A binder for elongation factor 1-beta had to cover a mixed surface. At the site in question, nonpolar side chains on strands and loops lay beside acidic ones, so the problem was to bury hydrophobic groups while accommodating the charges and polar backbone atoms around them.

Target sequence: MGEVAVQYKIMPDPDIEVNVDDLMNLLQNLDESLGKVHNVEKKPLAFGLMFIELHAVIEDAEGLIDKFEAEMSSIEGVGEIEVLGMGRLL

Starting binder, a helical miniprotein of 89 residues: SESEALIAEIDRLIANYKESTLDDYESVLERVLARTGDVERVAALKKFIRQVVEGRSLLSDKDYVYNLKVFRGKVKEVLDDYDDWMANN

The two are predicted to dock like this:
Amino acid sequence: MGEVAVQYKIMPDPDIEVNVDDLMNLLQNLDESLGKVHNVEKKPLAFGLMFIELHAVIEDAEGLIDKFEAEMSSIEGVGEIEVLGMGRLL
Amino acid sequence: SESEALIAEIDRLIANYKESTLDDYESVLERVLARTGDVERVAALKKFIRQVVEGRSLLSDKDYVYNLKVFRGKVKEVLDDYDDWMANN
Repeated sequence: MGEVAVQYKIMPDPDIEVNVDDLMNLLQNLDESLGKVHNVEKKPLAFGLMFIELHAVIEDAEGLIDKFEAEMSSIEGVGEIEVLGMGRLL
Repeated sequence: SESEALIAEIDRLIANYKESTLDDYESVLERVLARTGDVERVAALKKFIRQVVEGRSLLSDKDYVYNLKVFRGKVKEVLDDYDDWMANN
């Protein structure tokens, strides 16, 4: 019944050439069945490199957060995913 | 192969990032240059790794290691392009 807002830091895969804008579009268009992507932002990391901040709302039910994170990880070019913050809505 | 040995050396340097020096990474790049002749990309990689190592204090350990892994990926691309060209010519 409740929902959780999650803020992610998503690092492009360091082993391949990644177009960060293309990666952002793929993330924005994820299937909403697992979670709803509200905001995707490109942020500077260092030395011309970028990372992605992503805000999602996911149902607070067993295993759904893990499944949403797995879905993001399945996208080619997505490297490490870190939770920056998490908060229950309502 | 020499390419595999060069990547393995970078992996060792990253695994020991707290002890590794700019000279260590530059020594690998001299070997990459000697193997591939890719003056332009090796010069760009020297500039990149210098910025990363000299900017160490601006980064968390995790972000520093991430930048070193990006360096590895860029070096591997140079080596792979050379090895692919050699295999087809």

All structures and outcomes described here were computed, and none was measured in an experiment.

At the start, binder helix 3 placed F48 against target L49, and Q51 and V52 against target F47. Helix 4 supplied the rest of the interface, from K62 to E77. Each design was made from, and compared with, the best one so far, called the reference.

The first design carried Y66F and V70L on helix 4: a far worse binder by prediction. Binder Y66 had rested against target M11, P12, P14 and L45 and made a hydrogen bond to the P12 backbone, while binder V70 had covered target P14 and L49. The variant could not be placed reliably on the target. Loss of the tyrosine hydroxyl or crowding by the larger leucine might have been responsible, and neither mutation was kept.

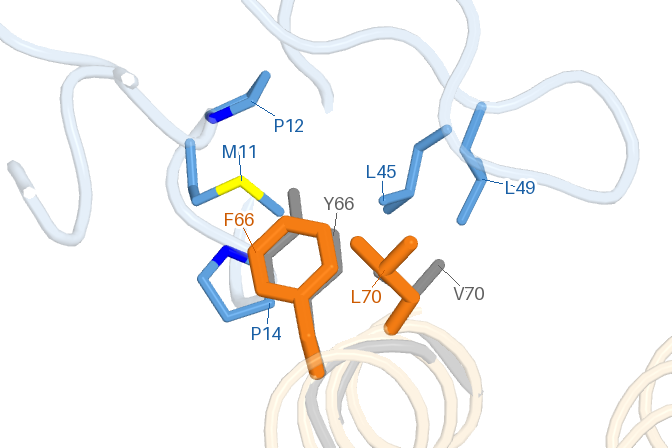
Binder Y66F and V70L beside target M11, P12, P14, L45 and L49, with old side chains in gray, new ones in orange and target residues in blue. Each close-up shows one of several predicted models, with close polar atoms joined by dashes; a bond that most other predictions lack is treated as absent in the text.

All told, the K74R and E77R variant was predicted to bind more strongly. On helix 4, binder E77 had held a negative charge close to target E17, whereas the positive R77 lay against that glutamate. Binder R74 only grazed target L49, where the lysine had made no lasting contact. Relief of charge repulsion was the likelier explanation, although the mutations were not separated here. Both entered the reference.

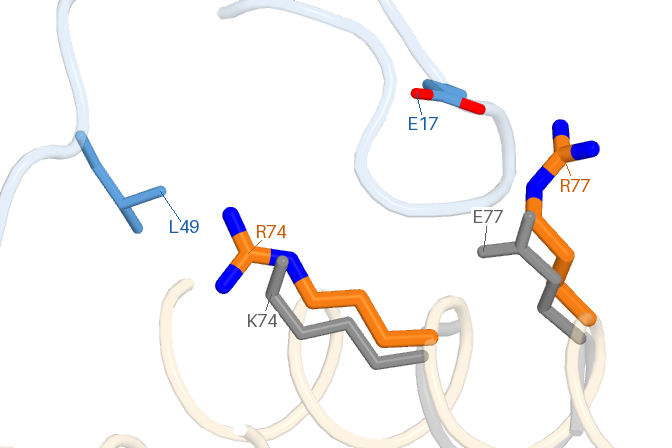
Binder E77R and K74R with target E17 and L49.

With Q51E and V52I on helix 3, the modelled association seemed to hold. Both positions leaned on target F47 before and after. Glutamate has nearly the shape of glutamine, and isoleucine is just one carbon larger than valine, so the ring probably met a similar surface. The reference stayed as it was.

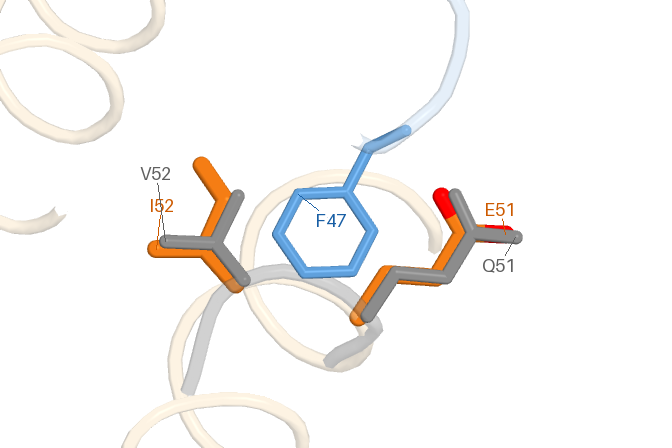
Binder V52I and Q51E with target F47.

Predicted affinity after Q51Y and R77H stood below that of the reference. Binder Y51 still met target F47, but L59, in a binder loop, lost its contact with that ring. Binder H77 stayed against target E17 and gained a hydrogen bond to the backbone of target D15. Histidine is mostly neutral, so the new bond may not have repaid the lost charge, though the tyrosine could also have done harm. Both were dropped.

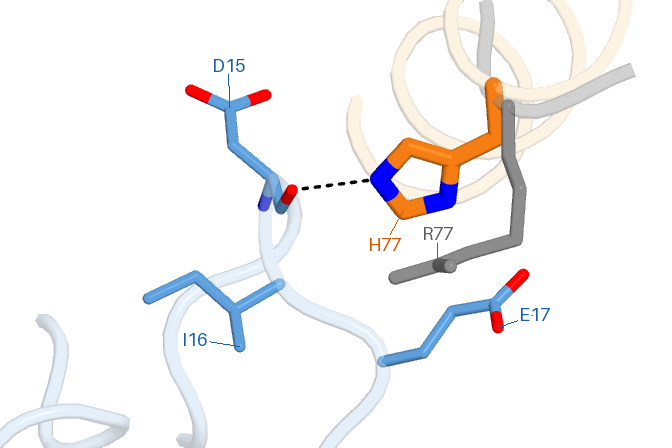
Binder R77H with target D15, I16 and E17.

K62F with R77S, both on helix 4, gave a worse predicted binder. Binder F62 lay against target M11 and E80 but could not form the lysine's salt bridge to E80, and the short S77 no longer reached target E17. Each mutation removed a positive charge beside a target carboxylate, which plausibly outweighed the added nonpolar contact. The pair was discarded.

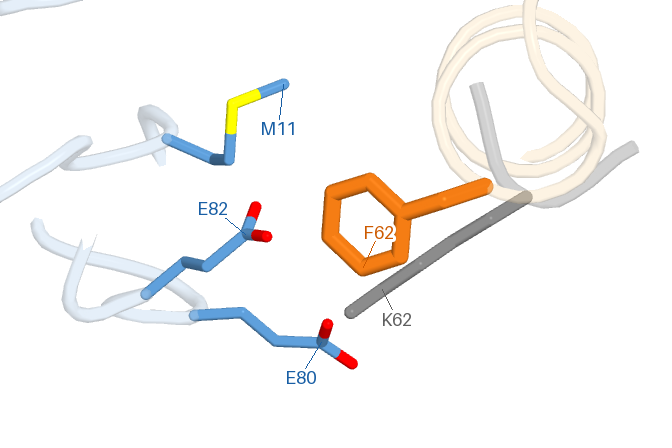
Binder K62F with target M11, E80 and E82.

Overall, the V52M and G55V variant was computed to bind about as well as the reference. On helix 3, M52 reached target A46 as well as F47, and V55 settled against F47, which the glycine had scarcely met. Binder N67 gained contact with target L49, while binder L59 lost F47. The gains and the loss may have cancelled, and the design was not adopted.

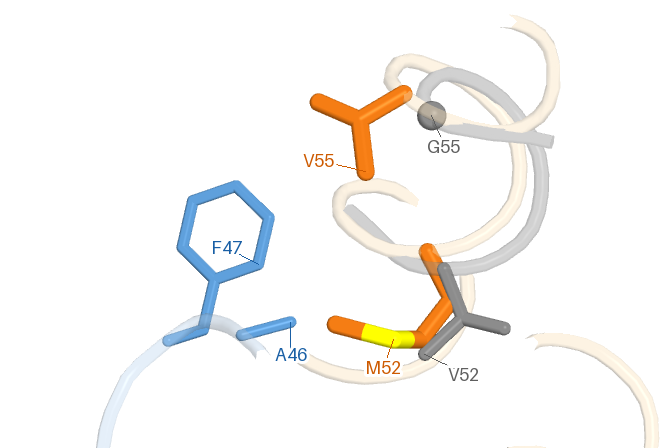
Binder V52M and G55V with target A46 and F47.

With F48T and Y66L, the predicted association deteriorated sharply, and no dependable bound arrangement emerged. Binder F48 had covered target L49, and binder Y66 had combined nonpolar contacts with its hydrogen bond to target P12. Replacing both aromatic rings with smaller groups probably hollowed out the interface, and leucine could not supply that bond. The reference kept its rings.

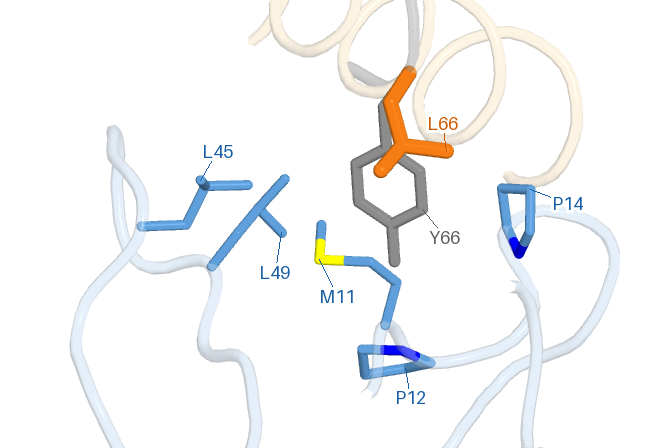
Binder Y66L with target M11, P12, P14, L45 and L49.

Expected affinity after L33A stood level with that of the reference. This position lay on binder helix 2, where neither leucine nor alanine engaged the target, so trimming the side chain removed nothing from the interface. Leucine was retained.

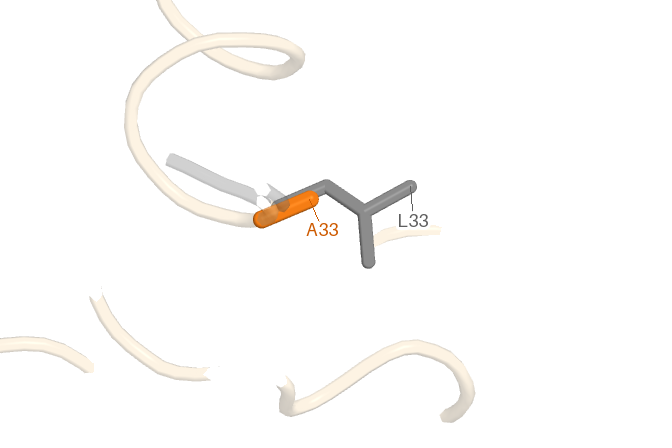
Binder L33A, with no target residue near enough to be drawn.

D63E on helix 4 brought no real change in predicted binding. Aspartate and glutamate both rested on target L45. The charge was the same and the extra methylene found no new partner, which fitted the neutral result. The reference kept D63.

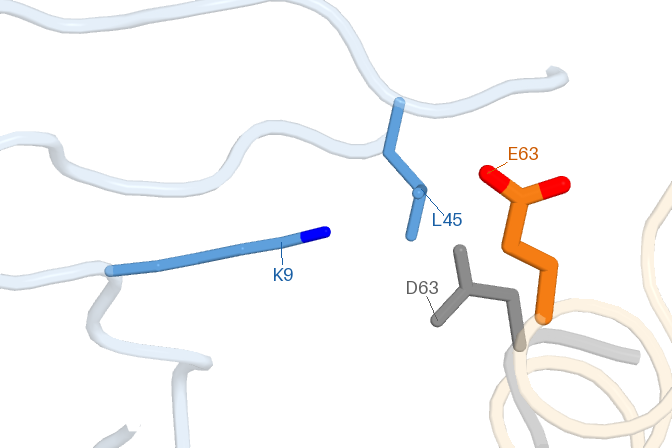
Binder D63E with target K9 and L45.

Taken together, G55N and R77E made a design expected to bind more weakly. Binder N55 made fuller contact with target F47 than glycine had, but E77 once more set a negative charge near target E17. The restored repulsion seemed the more likely cause, though a cost from the asparagine could not be excluded. Neither was carried forward.

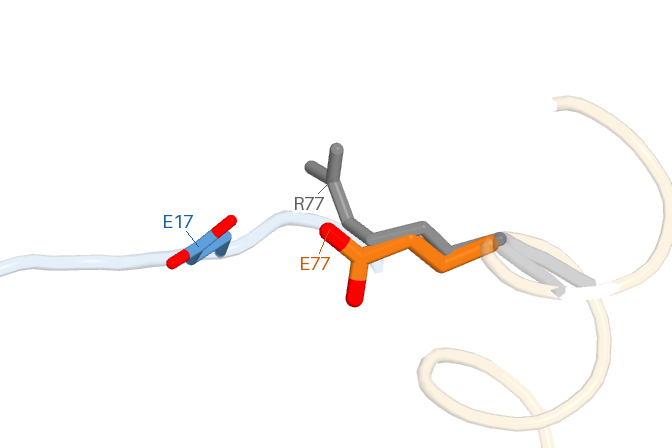
Binder R77E with target E17.

With V52F and K69W, the modelled association seemed to deteriorate greatly. Binder V52 had touched target F47, and K69 on helix 4 had lain along target P14. Large aromatic groups may have been too bulky for surfaces that already met, but there was no trustworthy complex in which to check this. The design was set aside.

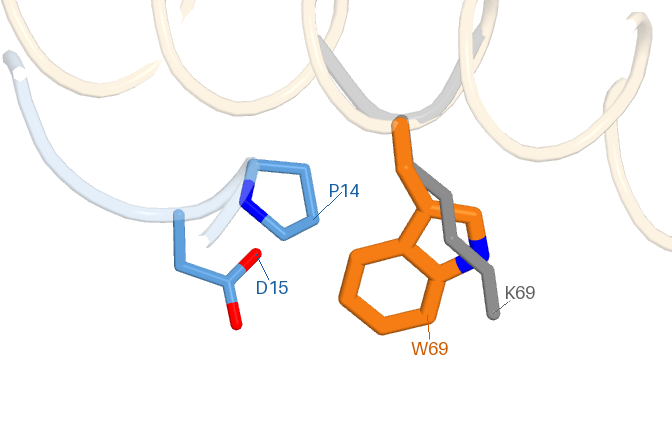
Binder K69W with target P14 and D15.

Computed affinity after K47E and V75T stood above that of the reference. Binder position 47 on helix 3 and position 75 on helix 4 made no persistent contact with the target before or after, so the contacts did not explain the gain. Both mutations joined R74 and R77 in the new reference.

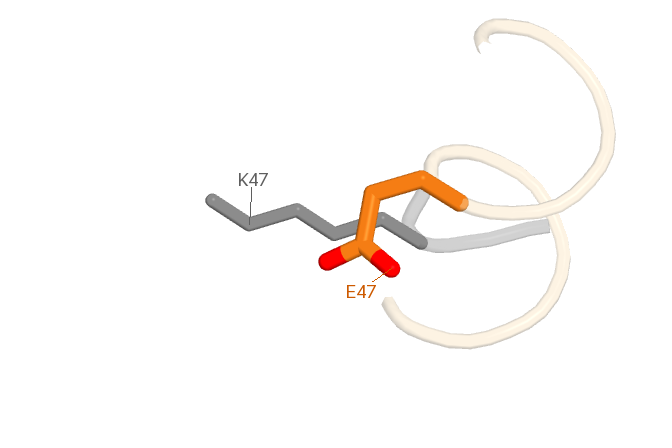
Binder K47E, with no target residue close enough to appear.

D63S with Y66F produced a far worse predicted binder, with no well-defined position on the target. Binder D63 had only brushed target K9 and L45 in this reference, whereas Y66 had been closely engaged. Phenylalanine keeps the ring but lacks the hydroxyl, and Y66F had now fared badly alongside different mutations. This implicated the hydrogen bond to target P12 without isolating it. The reference was unchanged.

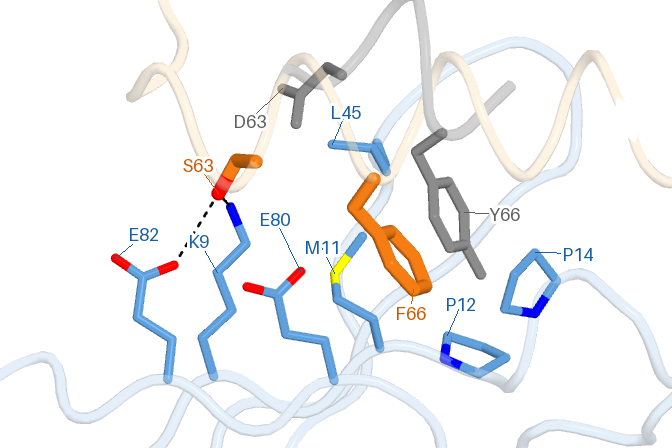
Binder Y66F and D63S with target K9, M11, P12, P14 and L45.

On its own, Q51Y was predicted to weaken binding. Tyrosine lay against target F47 just as glutamine had, so the contacts showed no clear cause. Pairing one aromatic ring with another evidently guaranteed nothing, and this mutation may have contributed to the earlier decline with R77H. Glutamine stayed.

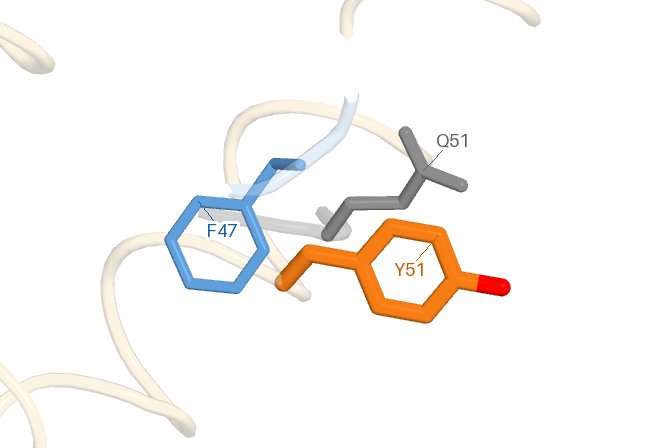
Binder Q51Y with target F47.

With N67R and R74Y on helix 4, the computed association fell away steeply, leaving no convincing complex. Binder N67 had sat against target F47, while R74 had only skimmed target L49. A long, charged arginine may have fitted poorly into the nonpolar surroundings of position 67, although the tyrosine's share remained unknown. Both were rejected.

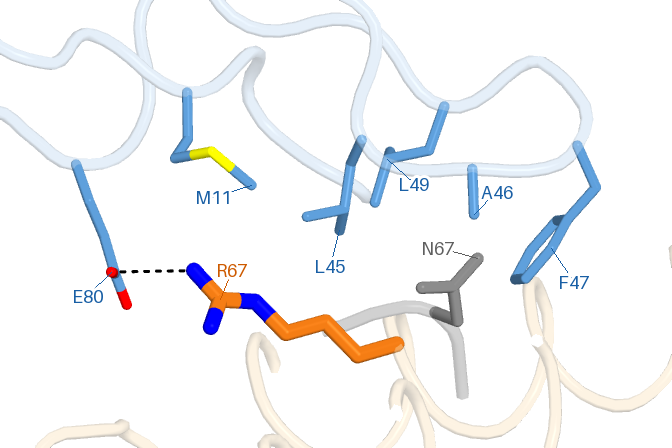
Binder N67R with target M11, L45, A46, F47, L49 and E80.

Modelled affinity after Q51V stood below that of the reference. Valine still touched target F47, but binder F48 lost its contact with target L49. A short, branched side chain may have shifted how helix 3 sat. Alongside the results for glutamate and tyrosine, this suggested a preference for a slender, polar side chain of glutamine's length, and Q51 was kept.

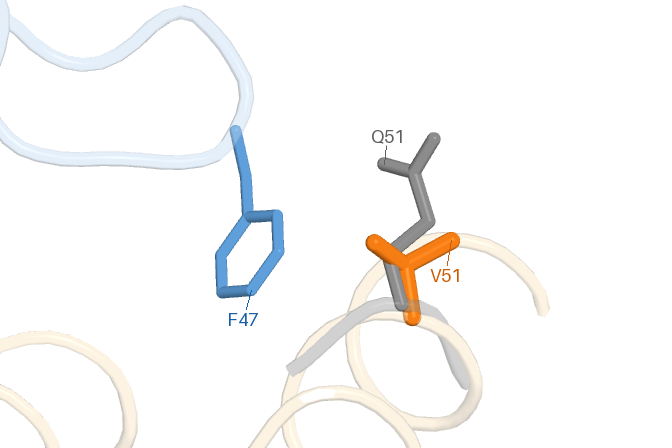
Binder Q51V with target F47.

V70E with R77M gave a far worse binder in the predictions, one that could not be docked with confidence. Glutamate put a charge where binder V70 had covered the nonpolar target P14 and L49, and stripping water from a carboxylate is costly. Methionine also removed the positive charge facing target E17. Both effects could have contributed, and the reference remained.

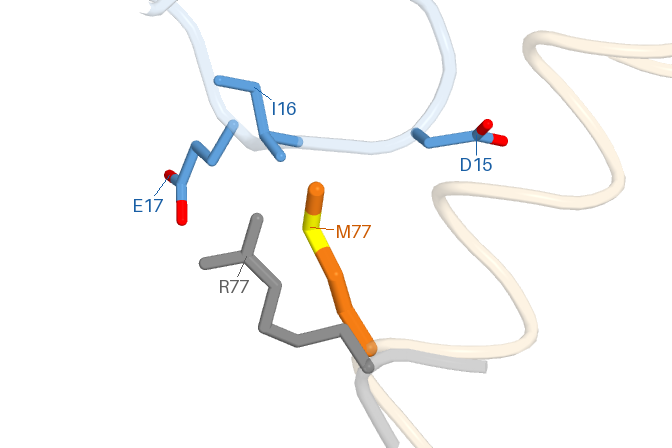
Binder R77M with target D15, I16 and E17.

The variant carrying R77E alone was predicted to bind the target more weakly. The arginine's contact with target E17 gave way to a close approach of like charges. This single reversal isolated position 77 and supported the idea that charge complementarity had contributed to the earlier gain from K74R and E77R. Arginine was retained.

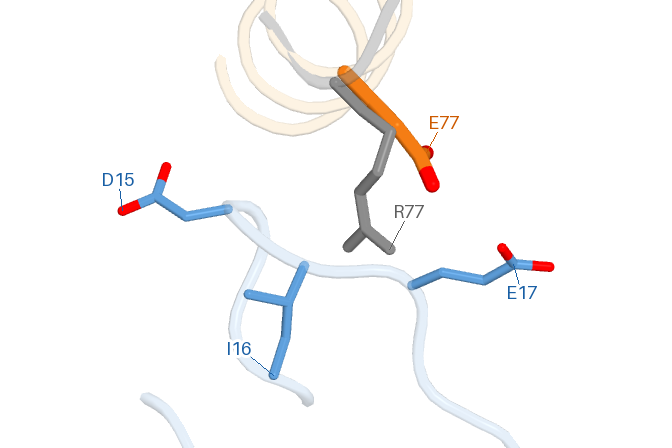
Binder R77E with target D15, I16 and E17.

With N67H, the predicted association seemed to improve. Asparagine had rested only on target F47, whereas histidine fitted against target L45, F47 and L49 and made a hydrogen bond to the backbone of target A46. Binder Y66 also gained contact with L49, although binder V52 lost F47. The compact ring apparently offered both a flat face for nonpolar neighbors and a nitrogen for the backbone, without arginine's length or permanent charge. The mutation was kept.

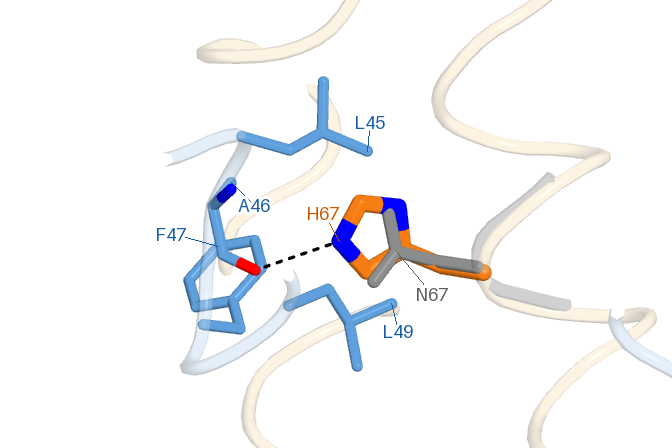
Binder N67H with target L45, A46, F47 and L49.

This design was the best overall. It carried K47E, N67H, K74R, V75T and E77R, had a confidently modelled interface, and was predicted to bind far better than the starting design.

Final sequence: SESEALIAEIDRLIANYKESTLDDYESVLERVLARTGDVERVAALKEFIRQVVEGRSLLSDKDYVYHLKVFRGRTKRVLDDYDDWMANN

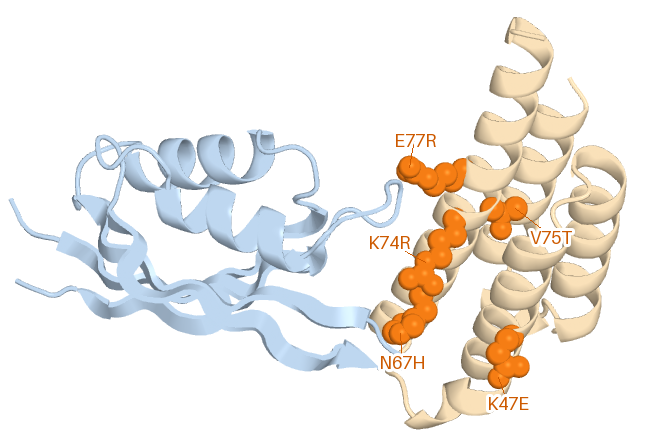
The whole final complex, with the target in pale blue, the binder in pale orange and side chains that differ from the start as orange spheres.

The predictions favored a binder whose helix 4 covered the target's nonpolar patch with rings that could also bond to backbone: tyrosine at binder position 66, reaching target P12, and histidine at 67, reaching target A46. Around them, binder F48 and V70 covered target L49, binder K69 and V70 met target P14, and binder Q51 and L59 held target F47. Positive side chains suited the acidic edges, where binder K62 and R77 ended in salt bridges with target E80 and E17, respectively. The evidence was firmest for binder Q51, H67 and R77, each tested by single mutation. Binder E47 and T75 helped as a pair, for no visible reason.

The predictions disfavored a negative charge at binder position 77 and either tyrosine or valine at 51. Less directly, through paired mutations, they also argued against removing the hydroxyl or ring of Y66, shrinking F48, giving up the charge of K62, placing arginine at 67, enlarging or charging V70, and putting bulky aromatics at 52 and 69.